# Substitutions in a nanobody against a DUF3304 protein

The target was a DUF3304 domain-containing protein from Nitrospirota.

Target sequence: MGKKAAKLTTIIFLLCAVSSCSWAPSDEEAVNLVKSYYLYYYEGKEVEARVMIRGKYFKECECYPIEFQITMPGRESFKKVFYFFKNEYGAVDVSEFMPKEKGPF

Starting nanobody (VHH): QVQLAETGGGLVQPGGARTLSCAASESIRKMHIMGWYRQAPGKPRELVAEILLNGVPLYGDSLKGRFTISRDNAANTVNLQMNNLAPEDTALYYCNARTFRRGVSVDYWGQGTQVTVSS

The two are predicted to dock like this:
Amino acid sequence: MGKKAAKLTTIIFLLCAVSSCSWAPSDEEAVNLVKSYYLYYYEGKEVEARVMIRGKYFKECECYPIEFQITMPGRESFKKVFYFFKNEYGAVDVSEFMPKEKGPF
Amino acid sequence: QVQLAETGGGLVQPGGARTLSCAASESIRKMHIMGWYRQAPGKPRELVAEILLNGVPLYGDSLKGRFTISRDNAANTVNLQMNNLAPEDTALYYCNARTFRRGVSVDYWGQGTQVTVSS
């Protein structure tokens, strides 16, 4: 049994111009940030994560949405979008919720 | 409150190496992310390296593969191995711990350790 995520149909460029994508995380970086997020927020749950769809930069949140397929041991895979943003010191971090909108961040 | 203590700074000749160490007053396994930042005079503080809770390192853009971050759970430290140092690496190096307290992201900072690379 899997949870259905809200549909995210943003299927645009996978690649952007160099200057506009200079800080977007690579697939490997994004996957590891999501895996670490689960370890932190879900009490050490280890997951597998695979990038499915990379969204465009959203000016409103100053973030990149990326859709993943998430697999927990013994459970069906599901899809979920995470939001990648730069903090004030230039480090890329991840949130379950769009930054600068209602939600925890 | 998490307290962070940096050690290992000092004067280094170009091409030299240094290992910085950050000791934390709480278990580093309770931190979302730990890392090293640096600030050269007149410049903004920038990411050098961070290590995720799952042990995976992420590096800042300008390091050319010369720096390695690692976590030592037994010593409760996060370490930065710096090799082939150059004058542009001169900066105050800060340890950072990022955690989540009562629904809010909180950053803790050490006081910094100076690394000076001079000819």
């Amino acid at each position: 049994m899997g949870k259905k995520a809200a549909k995210l149909t943003t299927i645009i460029f996978l690649l952007c111009a160099v200057s506009s994508c200079s800080w977007a995380p690579s697939d490997e970086e994004a996957v590891n940030l999501v895996k670490s997020y689960y370890l932190y927020y879900y009490e050490g749950k280890e997951v597998e994560a695979r990038v499915m769809i990379r969204g465009k930069y959203f000016k409103e949140c100053e973030c990149y949405p990326i859709e993943f397929q998430i697999t927990m041991p013994g459970r069906e895979s599901f899809k979920k979008v995470f939001y990648f943003f730069k903090n004030e010191y230039g480090a890329v971090d991840v949130s379950e919720f769009m930054p600068k909108e209602k939600g925890p961040f | 409150q998490v307290q962070l203590a940096e050690t290992g700074g000092g004067l280094v000749q170009p091409g030299g190496a240094r290992t910085l160490s950050c000791a934390a007053s709480e278990s580093i396994r309770k931190m979302h992310i730990m890392g090293w930042y640096r600030q050269a005079p007149g410049k903004p503080r920038e990411l050098v390296a961070e290590i995720l809770l799952n042990g995976v390192p992420l590096y800042g853009d300008s390091l050319k593969g010369r720096f390695t971050i690692s976590r030592d759970n037994a010593a409760n430290t996060v370490n930065l191995q710096m090799n082939n140092l150059a004058p542009e690496d001169t900066a105050l190096y800060y340890c950072n711990a990022r955690t989540f307290r009562r629904g809010v992201s909180v950053d803790y900072w050490g006081q910094g350790t100076q690394v000076t690379v001079s000819s």

Residues are numbered sequentially along each chain, without an antibody numbering scheme. All structures were modelled, so every effect on binding is a prediction rather than a measurement.

The site on the target combined a helical face, running from Glu29 past Ser36 to Tyr40 and Tyr41, with strands bearing Asp93 and Val94 and a loop bearing Tyr89. In the starting binder, CDR2 lay along the helix, CDR1 and CDR3 met target Tyr40, and the framework rested against target Tyr89. Each round altered the best design so far, called the reference; all substitutions were in the binder.

## Round 1: isoleucine in place of both Phe100 and Ser105

This variant was predicted to bind far worse than the starting design. Binder Phe100 had packed against target Tyr40 and Tyr41, while Ser105 had grazed target Phe105. No reliable pose emerged, and neither substitution could be blamed alone.

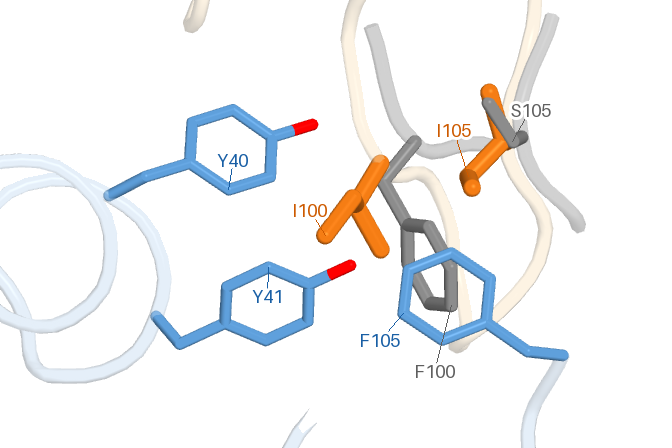
Isoleucine in place of Phe100 and Ser105, overlaid on the earlier pose, with old side chains gray, new ones orange and target Tyr40, Tyr41 and Phe105 blue. In every panel, a dashed line is a polar contact in that particular model; a bond that most other predictions lack is treated as absent in the text.

## Round 2: proline in place of Leu52, tryptophan in place of Asn54

The pair was predicted to be strongly deleterious. Binder Leu52 had covered target Asn32, Leu33 and Ser36, and Asn54 had touched target Leu39. The variant could not be placed with confidence; perhaps the bulky indole found no room beside the helix.

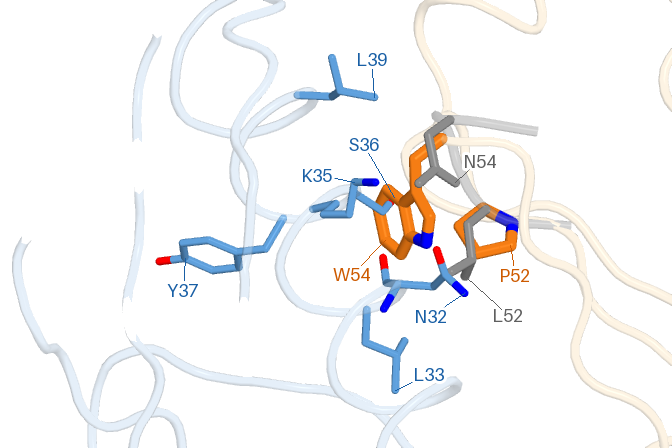
Proline in place of Leu52 and tryptophan in place of Asn54, overlaid on the earlier pose near target Asn32, Ser36 and Leu39.

## Round 3: phenylalanine in place of His32, isoleucine in place of Thr99

This design was predicted to bind better and became the reference. In CDR1, His32 had contacted only target Tyr40, whereas phenylalanine also reached target Ser36, Tyr37 and Val94. That wider nonpolar contact may have outweighed the hydrogen bond to target Tyr40 lost with binder Thr99, although the substitutions were not tested separately. Hydrogen bonding to target Ser36 also shifted from binder Leu53 to Asn54.

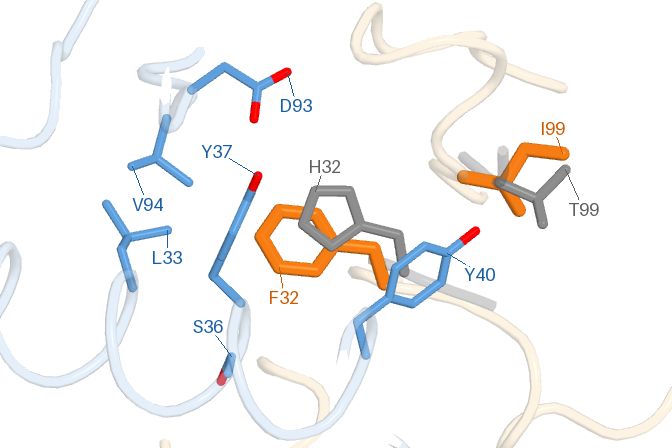
Phenylalanine in place of His32 and isoleucine in place of Thr99, with target Ser36, Tyr37, Tyr40 and Val94.

## Round 4: aspartate in place of Ser105

Predicted binding was far worse. In the reference, this CDR3 serine hydrogen-bonded to target Asp93. The variant had no dependable pose, plausibly because one carboxylate now repelled another.

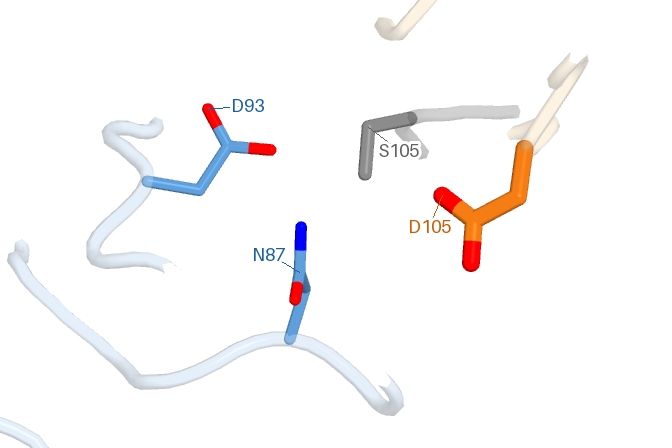
Aspartate in place of Ser105, with target Asn87 and Asp93.

## Round 5: glycine in place of Leu52, methionine in place of Val56

Together these were predicted to be strongly deleterious. Glycine gave up the leucine's packing against target Asn32 and Leu33, while methionine kept the valine's contact with target Asn32. Lost packing or a looser CDR2 backbone could have been responsible, but a cost from methionine was not excluded.

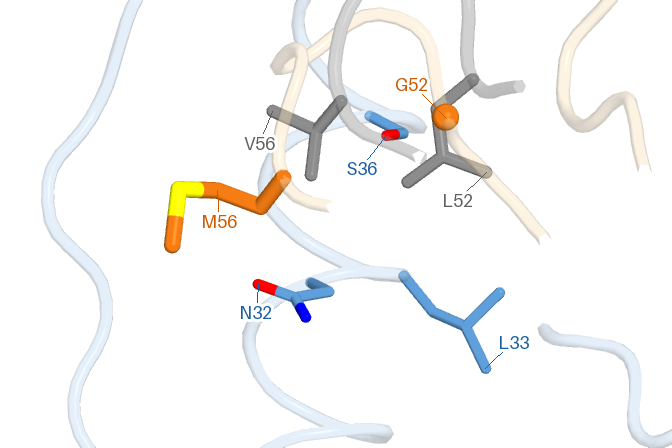
Glycine in place of Leu52 and methionine in place of Val56, with target Asn32, Leu33 and Ser36.

## Round 6: isoleucine in place of Leu53, glutamate in place of Ser105

The variant was predicted to bind far worse and gave no trustworthy pose. Binder Leu53 had lain against target Leu39 and Tyr40. Altered branching there may have mattered, but an acid near target Asp93 was the likelier cause, given round 4.

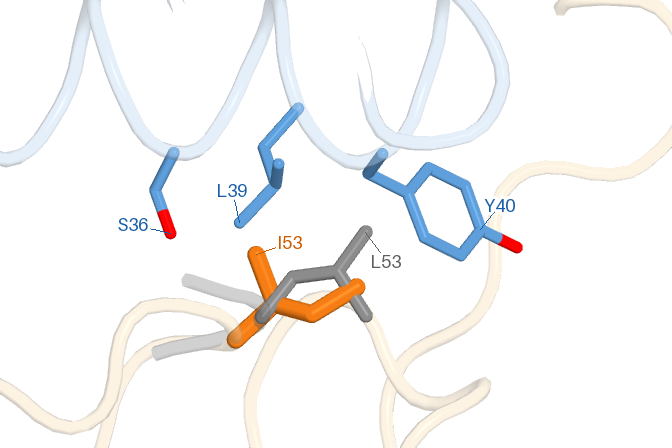
Isoleucine in place of Leu53, with target Ser36, Leu39 and Tyr40.

## Round 7: valine in place of Arg98

This substitution alone was predicted to be highly deleterious. Arg98 in CDR3 had formed a salt bridge with target Asp93, which a short, uncharged valine cannot supply. The absence of a reliable pose suggested that this charge pair anchored the loop.

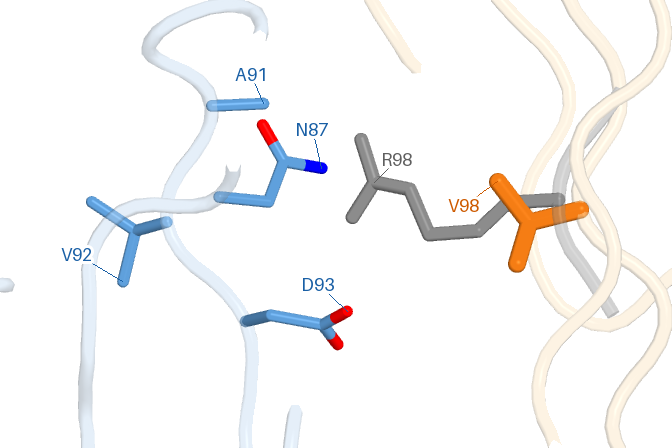
Valine in place of Arg98, overlaid on the earlier pose near target Val92 and Asp93.

## Round 8: isoleucine in place of Met31, proline in place of Phe100

The resulting design was predicted to bind far better, and both substitutions were carried forward. Binder Met31 had brushed target Tyr40, and isoleucine made no lasting contact. Proline kept the packing against target Tyr40 and Tyr41 but lost the contact with target Tyr37 and the backbone hydrogen bond to Tyr40. Although binder Leu53 gained packing against target Ser36, the contacts did not explain so large a gain. Proline may have stiffened CDR3 in a suitable shape.

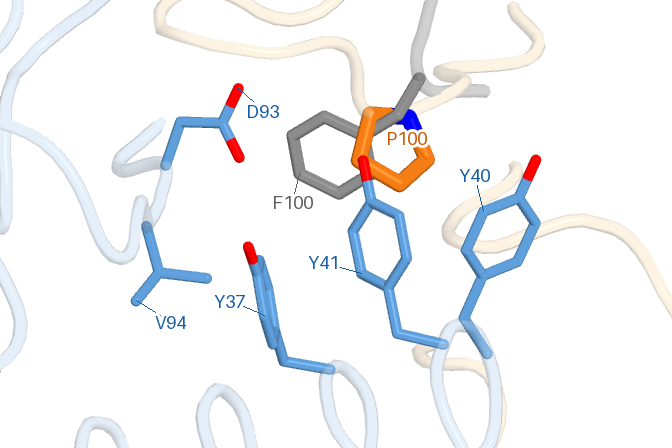
Proline in place of Phe100, with target Tyr37, Tyr40 and Tyr41.

## Round 9: arginine in place of Leu53

The arginine variant was predicted to bind worse. It preserved the leucine's contacts with target Ser36, Leu39 and Tyr40, though binder Leu58 lost touch with target Glu29. A charged group was probably costly to desolvate on this largely nonpolar patch.

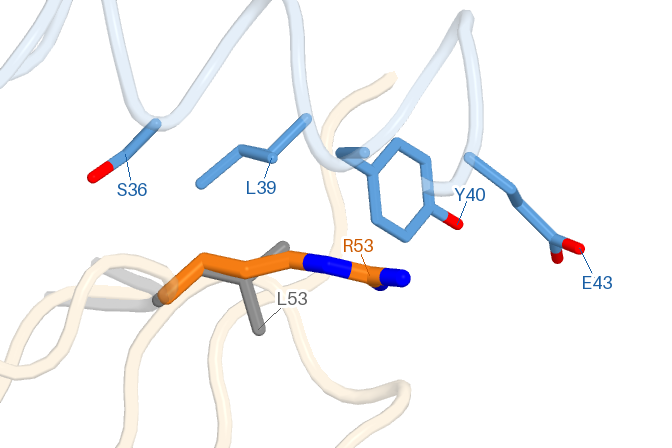
Arginine in place of Leu53, with target Ser36, Leu39, Tyr40 and Glu43.

## Round 10: arginine in place of Leu52, glutamate in place of Ser105

This combination was predicted to be strongly deleterious, with no credible pose. Binder Leu52 had packed against target Asn32 and Leu33, and Ser105 had bonded to target Asp93. Crowding at the helix, repulsion between acids, or both could have accounted for the result.

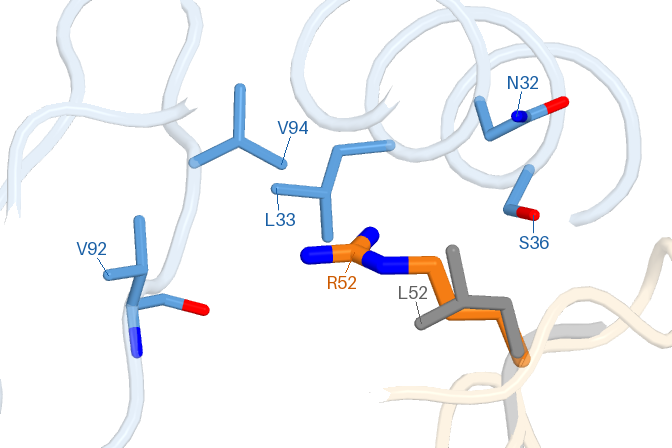
Arginine in place of Leu52, overlaid on the earlier pose near target Asn32, Leu33 and Ser36.

## Round 11: histidine in place of Phe32, leucine in place of Pro100

The design was predicted to bind far worse. Histidine kept target Tyr40 but relinquished target Ser36, Tyr37 and Val94, and binder Asn54 lost hydrogen bonds to the helix. Leucine retained the proline's packing and added target Tyr37, so the contacts pointed toward histidine, though lost loop rigidity may have contributed.

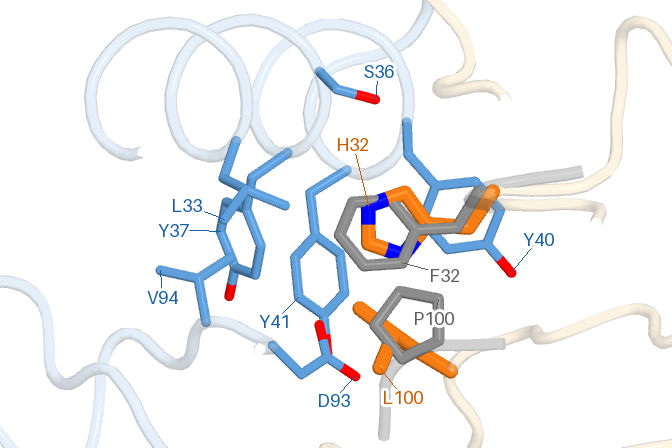
Histidine in place of Phe32 and leucine in place of Pro100, with target Tyr37, Tyr40, Tyr41 and Val94.

## Round 12: phenylalanine in place of Leu53, methionine in place of Asn54

Far worse binding was predicted for this pair. Phenylalanine covered the same residues as leucine but lost the backbone hydrogen bond to target Ser36. Methionine exchanged the asparagine's side-chain hydrogen bonds to target Asn32 and Ser36 for packing, which apparently compensated poorly on this polar stretch.

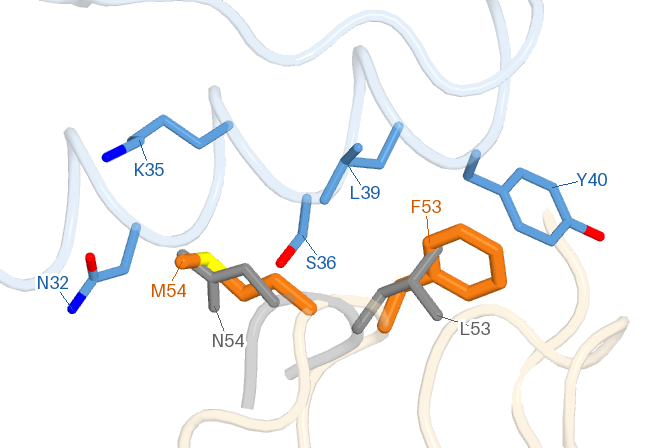
Phenylalanine in place of Leu53 and methionine in place of Asn54, with target Asn32, Ser36, Leu39 and Tyr40.

## Round 13: glycine in place of Val104

The substitution was predicted to be beneficial and entered the reference. Valine had made no persistent contact, and glycine only skimmed target Phe85, Asp93 and Ser95. Neighbouring binder Ser105, however, gained a backbone hydrogen bond to target Asp93. Glycine's small size and conformational freedom probably let CDR3 settle closer to the strand.

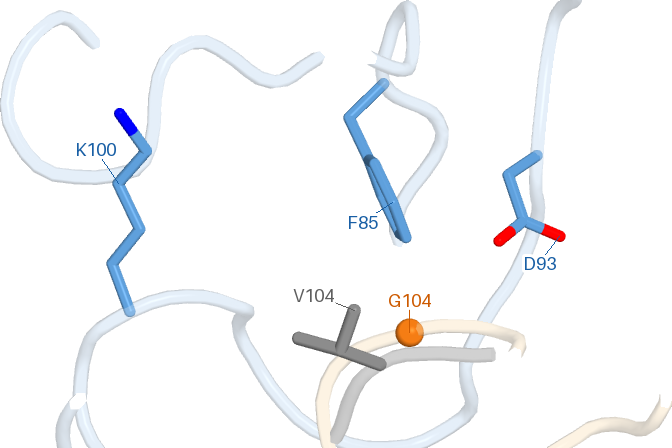
Glycine in place of Val104, with target Phe85, Asp93 and Lys100.

## Round 14: isoleucine in place of Leu58, leucine in place of Pro100

These substitutions were predicted to be neutral and were not retained. Isoleucine lost the contact with target Glu29, while leucine traded the proline's backbone hydrogen bond to target Tyr41 for packing against target Tyr37. The apparent tolerance of leucine further implicated histidine in round 11.

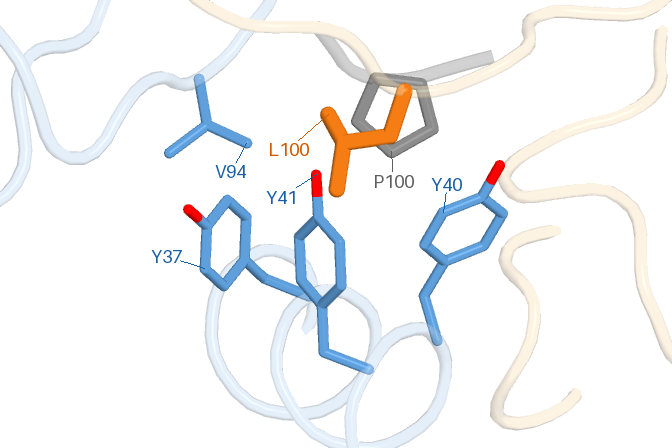
Leucine in place of Pro100, with target Tyr37, Tyr40 and Tyr41.

## Round 15: histidine in place of Phe32, phenylalanine in place of Leu58

This variant was predicted to bind far worse. Binder position 58 still touched target Glu29. Histidine hydrogen-bonded to target Ser36 but abandoned target Tyr37 and Val94, and binder Asn54 lost its own bonds to that serine. A polar ring again seemed a poor replacement for the phenyl group.

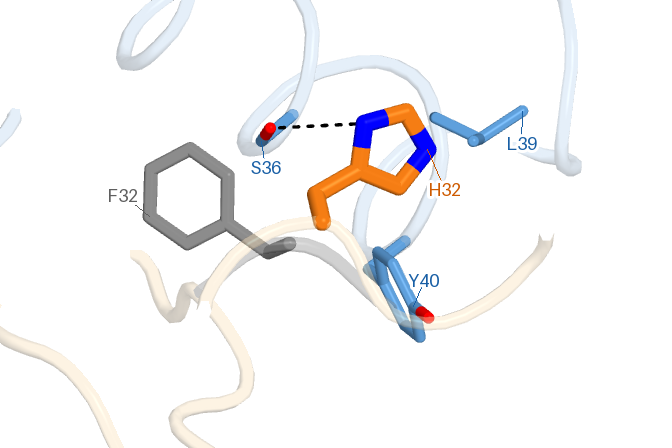
Histidine in place of Phe32, with the old binder overlaid on the new pose near target Ser36, Leu39 and Tyr40.

## Round 16: arginine in place of Gly103

Predicted binding was about the same, and the reference stood. This CDR3 glycine had lightly touched target Phe85, Ser95, Phe97 and Pro99. Arginine formed a salt bridge with target Glu101 and a hydrogen bond to the backbone of target Met98, gains perhaps cancelled by the cost of ordering and desolvating a long side chain.

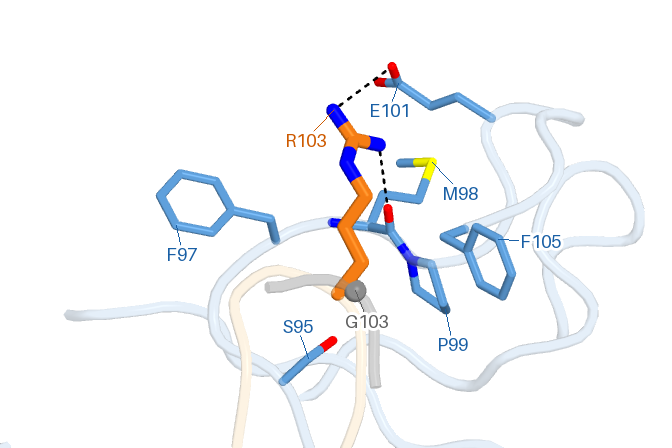
Arginine in place of Gly103, with target Phe97, Met98 and Glu101.

## Round 17: aspartate in place of Phe32, methionine in place of Ile33

The pair was predicted to be highly deleterious and yielded no reliable pose. Binder Ile33 had only grazed target Leu33, whereas Phe32 had nestled among target Tyr37, Tyr40 and Val94. Exchanging that ring for a small charged group was the more plausible cause.

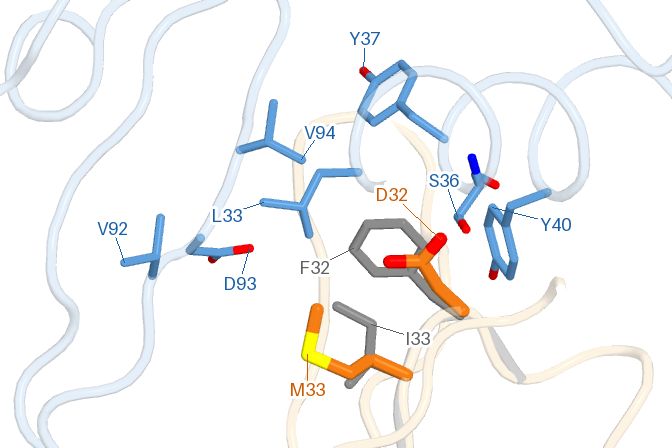
Aspartate in place of Phe32 and methionine in place of Ile33, overlaid on the earlier pose near target Leu33, Tyr37, Tyr40 and Val94.

## Round 18: proline in place of Leu52, threonine in place of Asn54

This combination was predicted to be neutral and was not carried forward. Proline touched the helix more lightly than leucine, but threonine kept a hydrogen bond to target Asn32. Its bonding to target Ser36 lapsed, while binder Phe32 and Val56 gained backbone hydrogen bonds to the helix. Tolerance of proline here cast suspicion on tryptophan in round 2, although the reference had since changed.

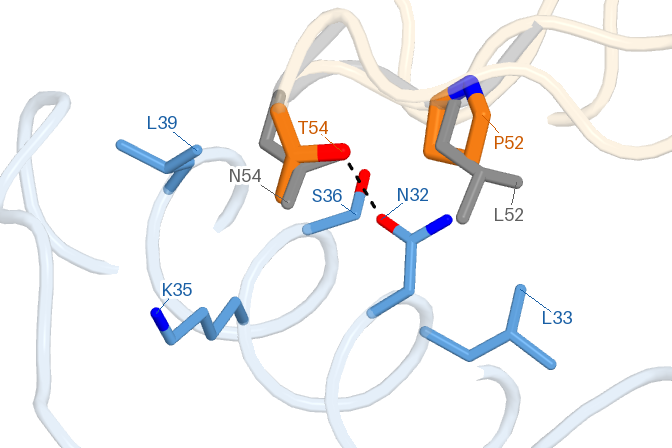
Proline in place of Leu52 and threonine in place of Asn54, with target Asn32, Leu33, Lys35 and Ser36.

## Round 19: glutamate in place of Leu53, arginine in place of Leu58

The design was predicted to bind far worse. Arginine made a salt bridge with target Glu29, where leucine had merely packed, but glutamate held only target Leu39, losing Ser36 and Tyr40. Binder Phe32 also lost target Tyr40, and Asn54 its bonds to target Ser36. As in round 9, charge at binder position 53 appeared unsuitable.

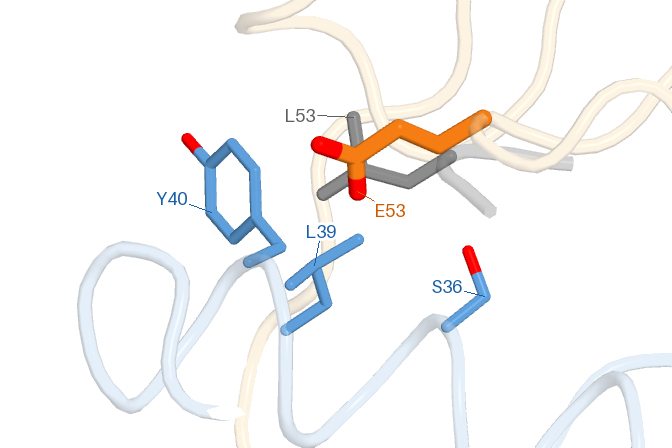
Glutamate in place of Leu53, with target Ser36, Leu39 and Tyr40.

## The resulting design and the target's preferences

The best design was the reference from round 13, predicted to bind far better than the start. It carried Ile31, Phe32, Ile99, Pro100 and Gly104, and its interface was modelled with confidence.

Final sequence: QVQLAETGGGLVQPGGARTLSCAASESIRKIFIMGWYRQAPGKPRELVAEILLNGVPLYGDSLKGRFTISRDNAANTVNLQMNNLAPEDTALYYCNARIPRRGGSVDYWGQGTQVTVSS

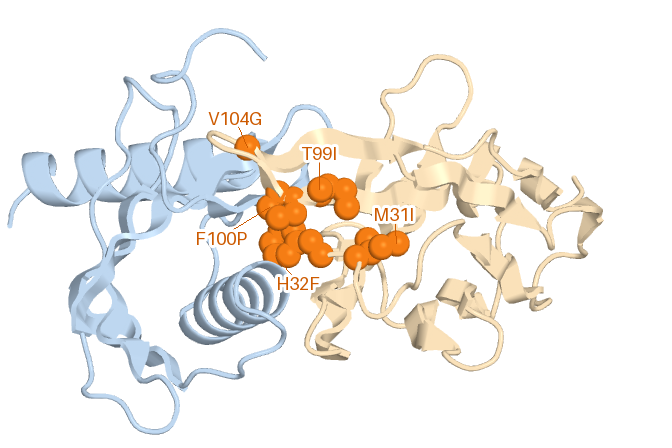
The final complex, with the target pale blue, the binder pale orange and side chains that differ from the start as orange spheres.

Along the target helix, the predictions favored a nonpolar aromatic ring at binder position 32, leucine at 53 and a small hydrogen-bonding side chain at 54. Leucine at 52 and proline at 100 completed this face, with proline at 52 and leucine at 100 each tolerated alongside another substitution. Around target Asp93, they favored binder Arg98 for the salt bridge, Ser105 for hydrogen bonding and glycine at 104. Framework Tyr37, Arg45 and Trp109 packed against target Tyr89 but were never varied.

The predictions argued against losing binder Arg98, an acid at 105 or a charge at 53. On the weaker evidence of paired substitutions, they also disfavored histidine or aspartate at 32, glycine at 52 and bulky nonpolar groups at 54. New salt bridges outside this core brought no net predicted gain.